The target is a bacterial protein with an isochorismatase-like domain. The site combines a helical stretch and the loop beside it with neighbouring loops that offer nonpolar side chains and backbone hydrogen-bonding groups.

Target sequence: MNTPDYIYKILISPEETTLVIVDHQLAFTSCFERKDIERAQDAVVSLAKAAKSLNIPTIISMVETNVIKGDISLKLQKANGACRMLPRSGFNPWDDRAFVEAVQQANRPRLLIAGLSAETSVSLTALCALEEGLDTYVVKDVSLGQSPESYDMTFDRLTQAGAVPVSWRQILIEWRQGPVEGSLLRRFSRSRKAGNKTLARG

The binder is a nanobody, numbered sequentially along its chain rather than by an antibody scheme.

Starting sequence: QVQLQESGGGLVQAGGSLRLSCAASGNIDSNYVAGWYRQAPGKEREFVAGIGRNWEIYADSVKGRFTISRDNAKNTVYLQMNSLKPEDTAVYYCAAADPMTLQEYWGQGTQVTVSS

Predicted complex (target, then binder):
Amino acid sequence: MNTPDYIYKILISPEETTLVIVDHQLAFTSCFERKDIERAQDAVVSLAKAAKSLNIPTIISMVETNVIKGDISLKLQKANGACRMLPRSGFNPWDDRAFVEAVQQANRPRLLIAGLSAETSVSLTALCALEEGLDTYVVKDVSLGQSPESYDMTFDRLTQAGAVPVSWRQILIEWRQGPVEGSLLRRFSRSRKAGNKTLARG
Amino acid sequence: QVQLQESGGGLVQAGGSLRLSCAASGNIDSNYVAGWYRQAPGKEREFVAGIGRNWEIYADSVKGRFTISRDNAKNTVYLQMNSLKPEDTAVYYCAAADPMTLQEYWGQGTQVTVSS
Repeated sequence: MNTPDYIYKILISPEETTLVIVDHQLAFTSCFERKDIERAQDAVVSLAKAAKSLNIPTIISMVETNVIKGDISLKLQKANGACRMLPRSGFNPWDDRAFVEAVQQANRPRLLIAGLSAETSVSLTALCALEEGLDTYVVKDVSLGQSPESYDMTFDRLTQAGAVPVSWRQILIEWRQGPVEGSLLRRFSRSRKAGNKTLARG
Repeated sequence: QVQLQESGGGLVQAGGSLRLSCAASGNIDSNYVAGWYRQAPGKEREFVAGIGRNWEIYADSVKGRFTISRDNAKNTVYLQMNSLKPEDTAVYYCAAADPMTLQEYWGQGTQVTVSS
């Protein structure tokens, strides 16, 4: 009897995920130390490259107003040429029709968010994604904040609302976990969660 | 509460130079985005140059001829315009934006006229 392969649901799989990158543009780099912005940009580029290779739908959202240019770095553009690049005029991408339509077209249950700044566009994208019914993850170590206090308060609120902070290296590791042969798996039905199923053998 | 005041416009012969100044009543420090825009008669306003903490960008039509700069001690943004052409004739506007709030500020404009 064939036991089908499967992926542990607790892991963030490429097939269930849309990657959203917000506001990695010149206008918002002035608020951060150069080393911090360079490190965050390199990590975001790594995520975008992995997303491309794994066919993960990727949306790059940016602010474009009369004064603020909607340009993003060439490194990011080259990292994933298949991404959707969507300008908007305010901080909240959910106010932009093209953004909403891109998320709908991706049709994935999980949204992974990274960008600038934690307190503004990242927070708005994540909180509103939760209200839209998406399983929402925020790449904390590439989402820069304006001060240590406001950064911590932002992630406390995001966590209490149900968003899950993750690291970009953790995401790359989880994305590379393939299906496991079902015959190798065992289901453990007992534990600290108070009992339940008998230990199963596959 | 930033107010912008342009100066330095005027009449100049083709090939000449002109420097525009944009003085701010409030602090437009290195965190603000600042820039210059221009509008020729019968045309839409177009981007000329922009400046931030660690970057400057230019419209293709002015690269190599115009230079944007900032003097934080004077709360002033400059546009140095060299090798001026008749097609540079326009009203030039200074603008600034606070990246933390997206609040934008505009000057009144200053006329630049480049004669043949």

All structures and binding outcomes here are computed, not measured. Each round alters the running best, initially the starting design, and only improvements are carried forward.

## Round 1: positions 30, 55 and 99

With arginine in place of the binder's Ser30, tyrosine in place of Trp55 and serine in place of Pro99, the interface is predicted to bind worse. Arg30 finds no lasting partner. Tyr55 packs more widely but lacks tryptophan's hydrogen bond to the target's Leu26 backbone, and Ser99 gives up proline's packing on target Phe28. Their separate effects cannot be untangled.

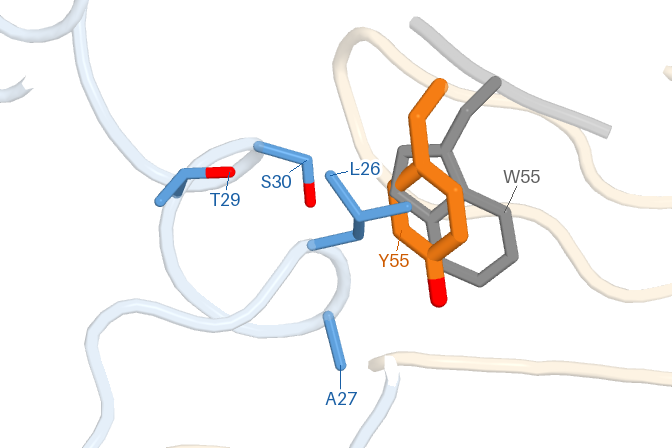
Tyrosine in place of Trp55 (old side chain gray, new orange), with target Leu26, Ala27, Thr29 and Ser30 in blue. Throughout, dashed lines are the polar contacts of just the one model drawn; the text follows the consensus of the predictions, so the two can differ.

## Round 2: positions 96, 102 and 104

For lysine in place of Ala96, phenylalanine in place of Leu102 and threonine in place of Glu104, the prediction is a large loss. The variant cannot be placed reliably. It alters two well-connected CDR3 residues at once: Leu102 sits among target Phe28, Val63, Gly90 and Phe91, while Glu104 hydrogen-bonds to target Thr65 and the Val67 backbone.

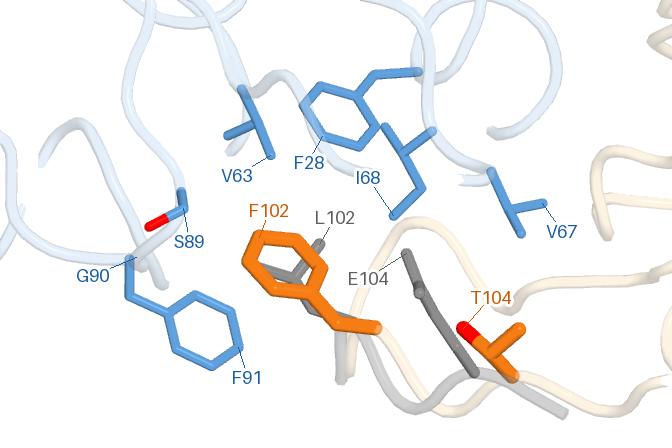
Phenylalanine in place of Leu102 and threonine in place of Glu104, with target Phe28, Val63, Val67 and Phe91.

## Round 3: positions 100 and 104

The binder with valine in place of Met100 and tryptophan in place of Glu104 is expected to bind far less avidly than the running best. Its position on the target is uncertain. Valine may fall short of methionine's partners, target Cys31 and Gln146, and tryptophan lacks glutamate's hydrogen-bond acceptors.

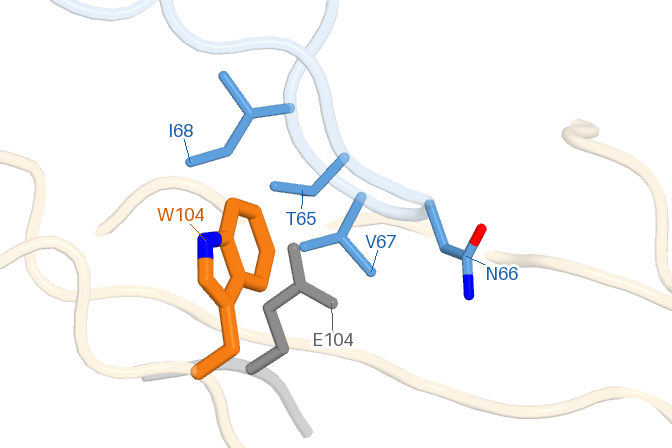
Tryptophan in place of Glu104, beside target Thr65 to Ile68.

## Round 4: position 104

With leucine alone in place of Glu104, the modelled interface binds far worse. Leucine still rests against target Val67, but the hydrogen bonds to Thr65 and the Val67 backbone vanish. Extra packing by binder Tyr37 does not compensate, suggesting that the carboxylate is what matters here.

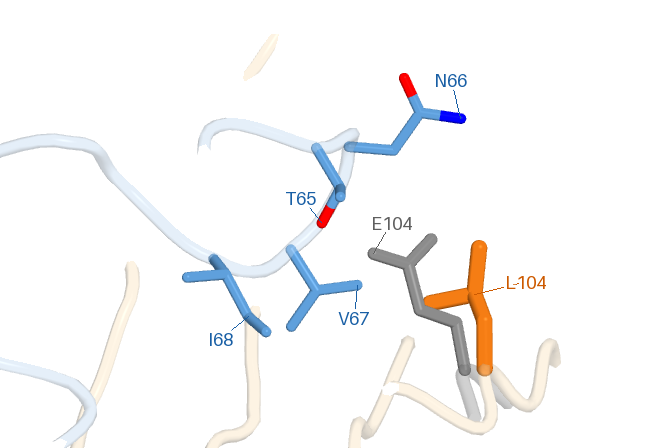
Leucine in place of Glu104, beside target Thr65 to Ile68.

## Round 5: positions 33, 101 and 102

Threonine in place of Val33, proline in place of Thr101 and tyrosine in place of Leu102 bring a large predicted loss. No trustworthy complex emerges. Threonine adds polarity where valine meets target Ala27, proline constrains the CDR3 backbone, and tyrosine brings bulk and a hydroxyl to leucine's nonpolar niche. Any could be responsible.

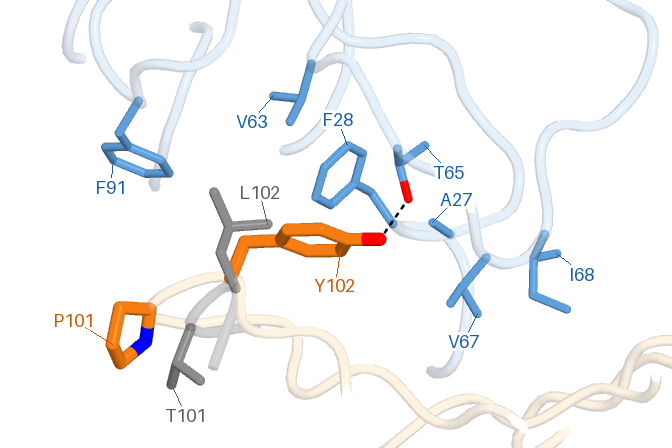
Tyrosine in place of Leu102 and proline in place of Thr101, with target Phe28, Val63 and Phe91.

## Round 6: positions 52 and 97

With leucine in place of Gly52 and tryptophan in place of Ala97, the binder is predicted to hold far less tightly. Its placement is unresolved. Gly52 only grazes target Ser30, and Ala97 fits against target Val67 and Ile68. Both replacements are much larger, so crowding is plausible.

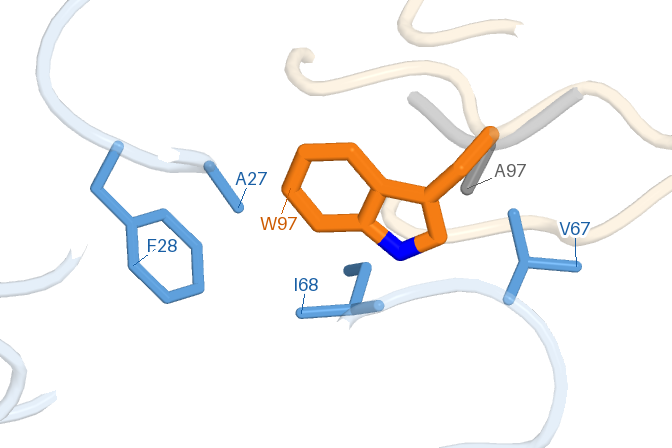
Tryptophan in place of Ala97, laid onto the earlier design's pose, with target Phe28, Val67 and Ile68.

## Round 7: positions 54 and 57

For the variant with serine in place of Asn54 and phenylalanine in place of Ile57, both in CDR2, computed binding is worse. Ser54 gains a hydrogen bond from its own backbone to target Arg34, and Phe57 meets target Leu26 as isoleucine does. These contacts do not explain the decline.

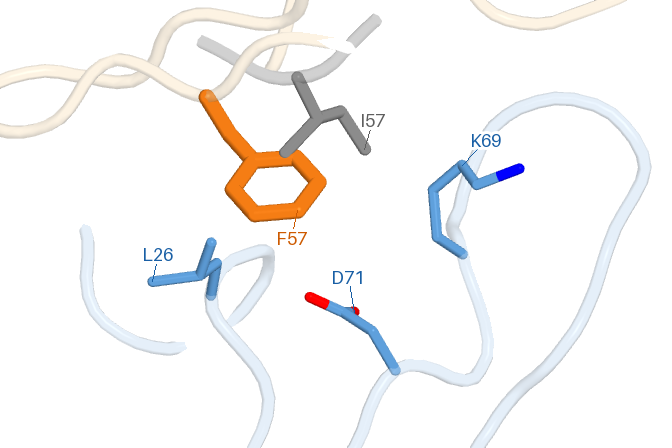
Phenylalanine in place of Ile57, with target Leu26, Lys69 and Asp71.

## Round 8: position 54

For tyrosine in place of Asn54, the prediction is a gain, and this variant becomes the running best. Asparagine hardly reaches target Arg34. Tyrosine lies against Thr29 and Arg34 and hydrogen-bonds to the backbone of Phe32 and Arg34, apparently combining a broad ring with a well-placed hydroxyl. Binder Arg53 also gains a salt bridge to target Glu33.

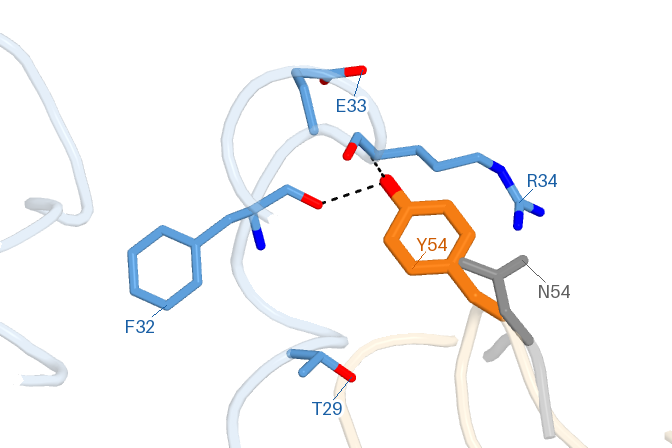
Tyrosine in place of Asn54, with target Thr29, Phe32, Glu33 and Arg34.

## Round 9: positions 52, 102 and 104

The binder with asparagine in place of Gly52, glutamine in place of Leu102 and lysine in place of Glu104 is expected to bind far less avidly. No dependable arrangement is found. Glutamine puts an amide among nonpolar neighbours, and lysine cannot accept glutamate's hydrogen bonds, though neither can be blamed alone.

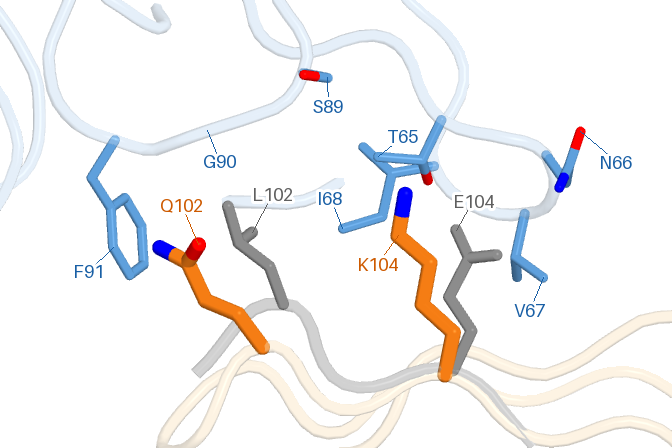
Glutamine in place of Leu102 and lysine in place of Glu104, laid onto the earlier design's pose, with target Thr65, Val67 and Phe91.

## Round 10: position 104

With tryptophan alone in place of Glu104, the interface is predicted to bind worse. The ring covers target Thr65 and Val67 but forfeits hydrogen bonds to Thr65 and the backbone of Asn66 and Val67. Binder Trp55 gains one to target Thr29. As with leucine, packing seems a poor exchange for the carboxylate.

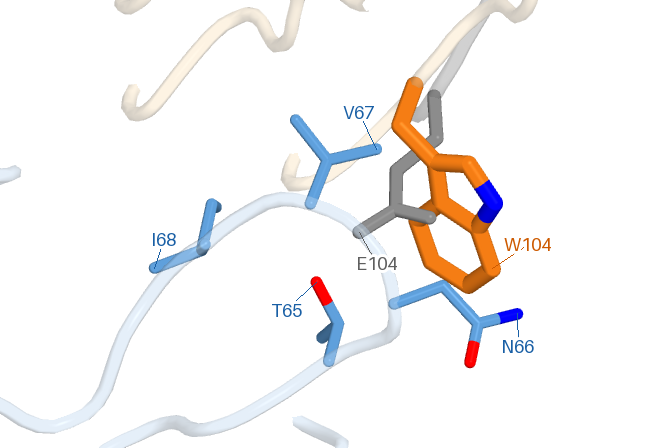
Tryptophan in place of Glu104, with target Thr65, Asn66, Val67 and Ile68.

## Round 11: positions 33 and 54

Tyrosine in place of Val33 and arginine in place of Tyr54 give a large computed loss. Position 33 trades target Ala27 for Val67. Arg54 forms a salt bridge with target Glu33 but abandons tyrosine's contacts, while binder Arg53 loses its hold on target Ser30. The new charge pair appears insufficient to offset this rearrangement.

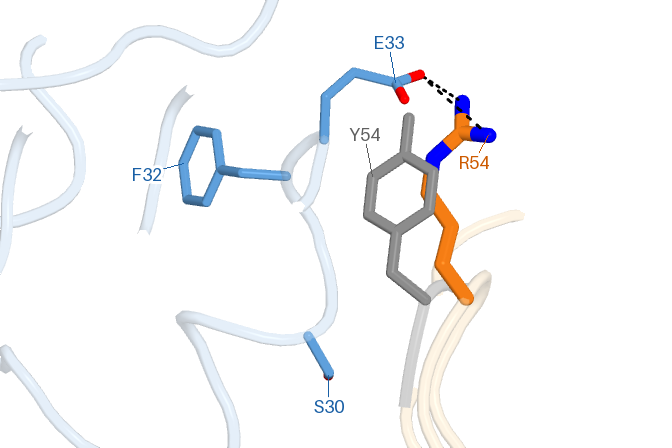
Arginine in place of Tyr54, with the old binder laid onto the new pose, near target Ser30, Phe32 and Glu33.

## Round 12: positions 55 and 98

With tyrosine in place of Trp55 and asparagine in place of Asp98, the binder is predicted to bind more avidly, and becomes the running best. Tyr55 packs on target Leu26 and Ala27 without tryptophan's hydrogen bond, and neither residue at 98 makes lasting contact. Binder Arg53 trades a hydrogen bond to the target's Ser30 backbone for one to that of Phe32, while Tyr37 loses one to Val67. The contacts leave the gain unexplained, but Tyr55, also present in round 1, is evidently tolerated.

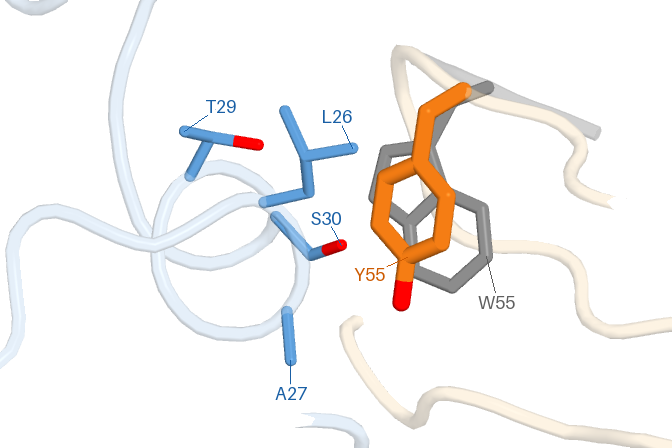
Tyrosine in place of Trp55, with target Leu26, Ala27, Thr29 and Ser30.

## Round 13: position 30

With asparagine in place of the binder's Ser30, modelled binding is about the same, and the running best stands. This CDR1 position goes from no lasting contact to brushing the target's own Ser30, probably too peripheral to matter. Elsewhere, binder Tyr37 regains its bond to target Val67 and Leu102 loses touch with target Phe28.

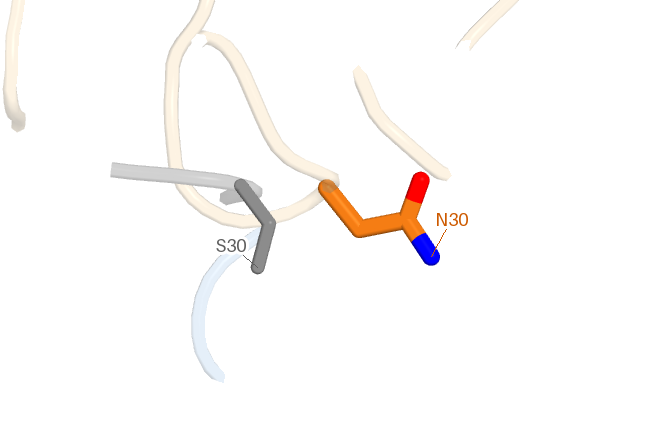
Asparagine in place of binder Ser30, with the old binder laid onto the new pose and no target residue close enough to draw.

## Round 14: positions 57, 99 and 104

For lysine in place of Ile57, leucine in place of Pro99 and aspartate in place of Glu104, the prediction is a gain, and all are carried forward. Position 57 exchanges packing on target Lys69 for a salt bridge to Asp71. Leu99 adds target Ala27 and Ile68 to proline's partners, Phe28 and Cys31. The shorter Asp104 preserves glutamate's hydrogen bonds. Both charge pairing and fuller packing may contribute.

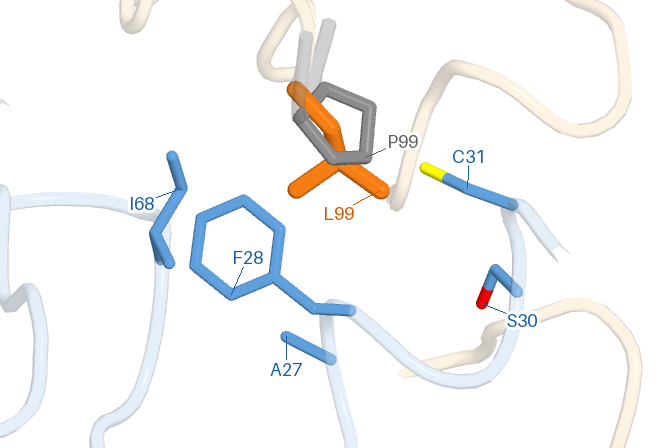
Leucine in place of Pro99, with target Ala27, Phe28, Cys31 and Ile68.

## Round 15: positions 53 and 102

The binder with threonine in place of Arg53 and tryptophan in place of Leu102 is expected to bind far less avidly. Thr53 holds target Ser30 but loses arginine's bonds to Glu33 and the Phe32 backbone. Trp102 keeps leucine's partners and adds target Ile68, yet binder Asp104 loses its hydrogen bonds to target Thr65, Asn66 and Val67. The larger ring may displace CDR3, though its effect is not isolated.

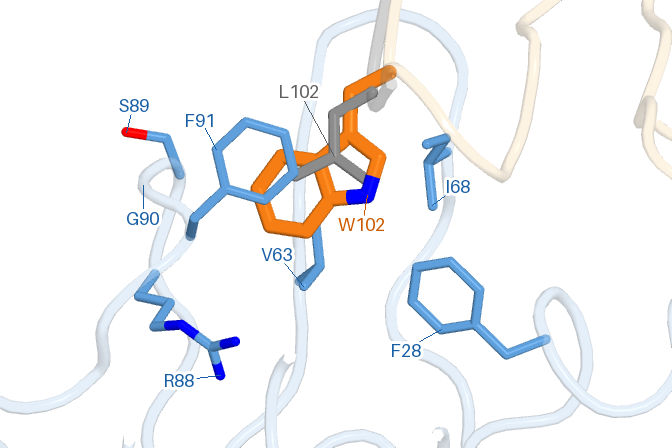
Tryptophan in place of Leu102, with target Phe28, Val63, Ile68 and Phe91.

## What the target favors

The best design is that of round 14, carrying Tyr54, Tyr55, Lys57, Asn98, Leu99 and Asp104. Its interface is confidently modelled, and its predicted binding is far better than the starting design's.

Final sequence: QVQLQESGGGLVQAGGSLRLSCAASGNIDSNYVAGWYRQAPGKEREFVAGIGRYYEKYADSVKGRFTISRDNAKNTVYLQMNSLKPEDTAVYYCAAANLMTLQDYWGQGTQVTVSS

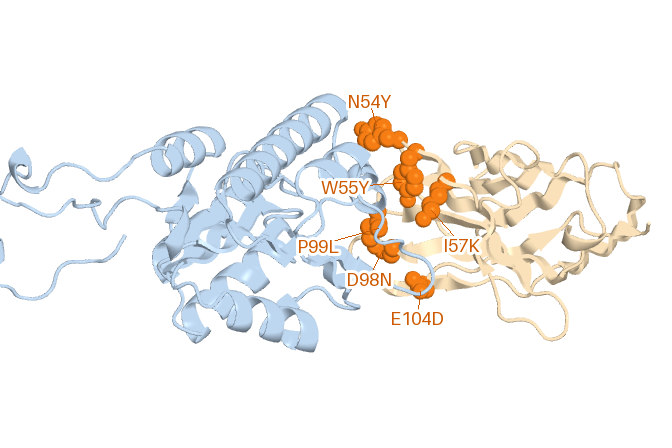
The final complex, target pale blue and binder pale orange, with side chains that differ from the start as orange spheres.

The predictions most clearly favor a carboxylate at binder position 104, facing the target's Thr65 to Val67 loop, and tyrosine at 54, against target Thr29 to Arg34. Evidence from combined substitutions supports leucines at 99 and 102 around target Phe28, an aromatic ring at 55 on Leu26, and positive charges at 53 and 57 opposite Glu33 and Asp71. Framework Tyr37, Phe47 and Trp106 also meet the target's loop, but are untested.

The predictions argue against trading the hydrogen bonds at 104 for nonpolar bulk. More tentatively, they discourage enlarging Gly52 or Ala97, replacing Val33, or putting aromatic or polar side chains at 102, since every variant containing such a change fares far worse.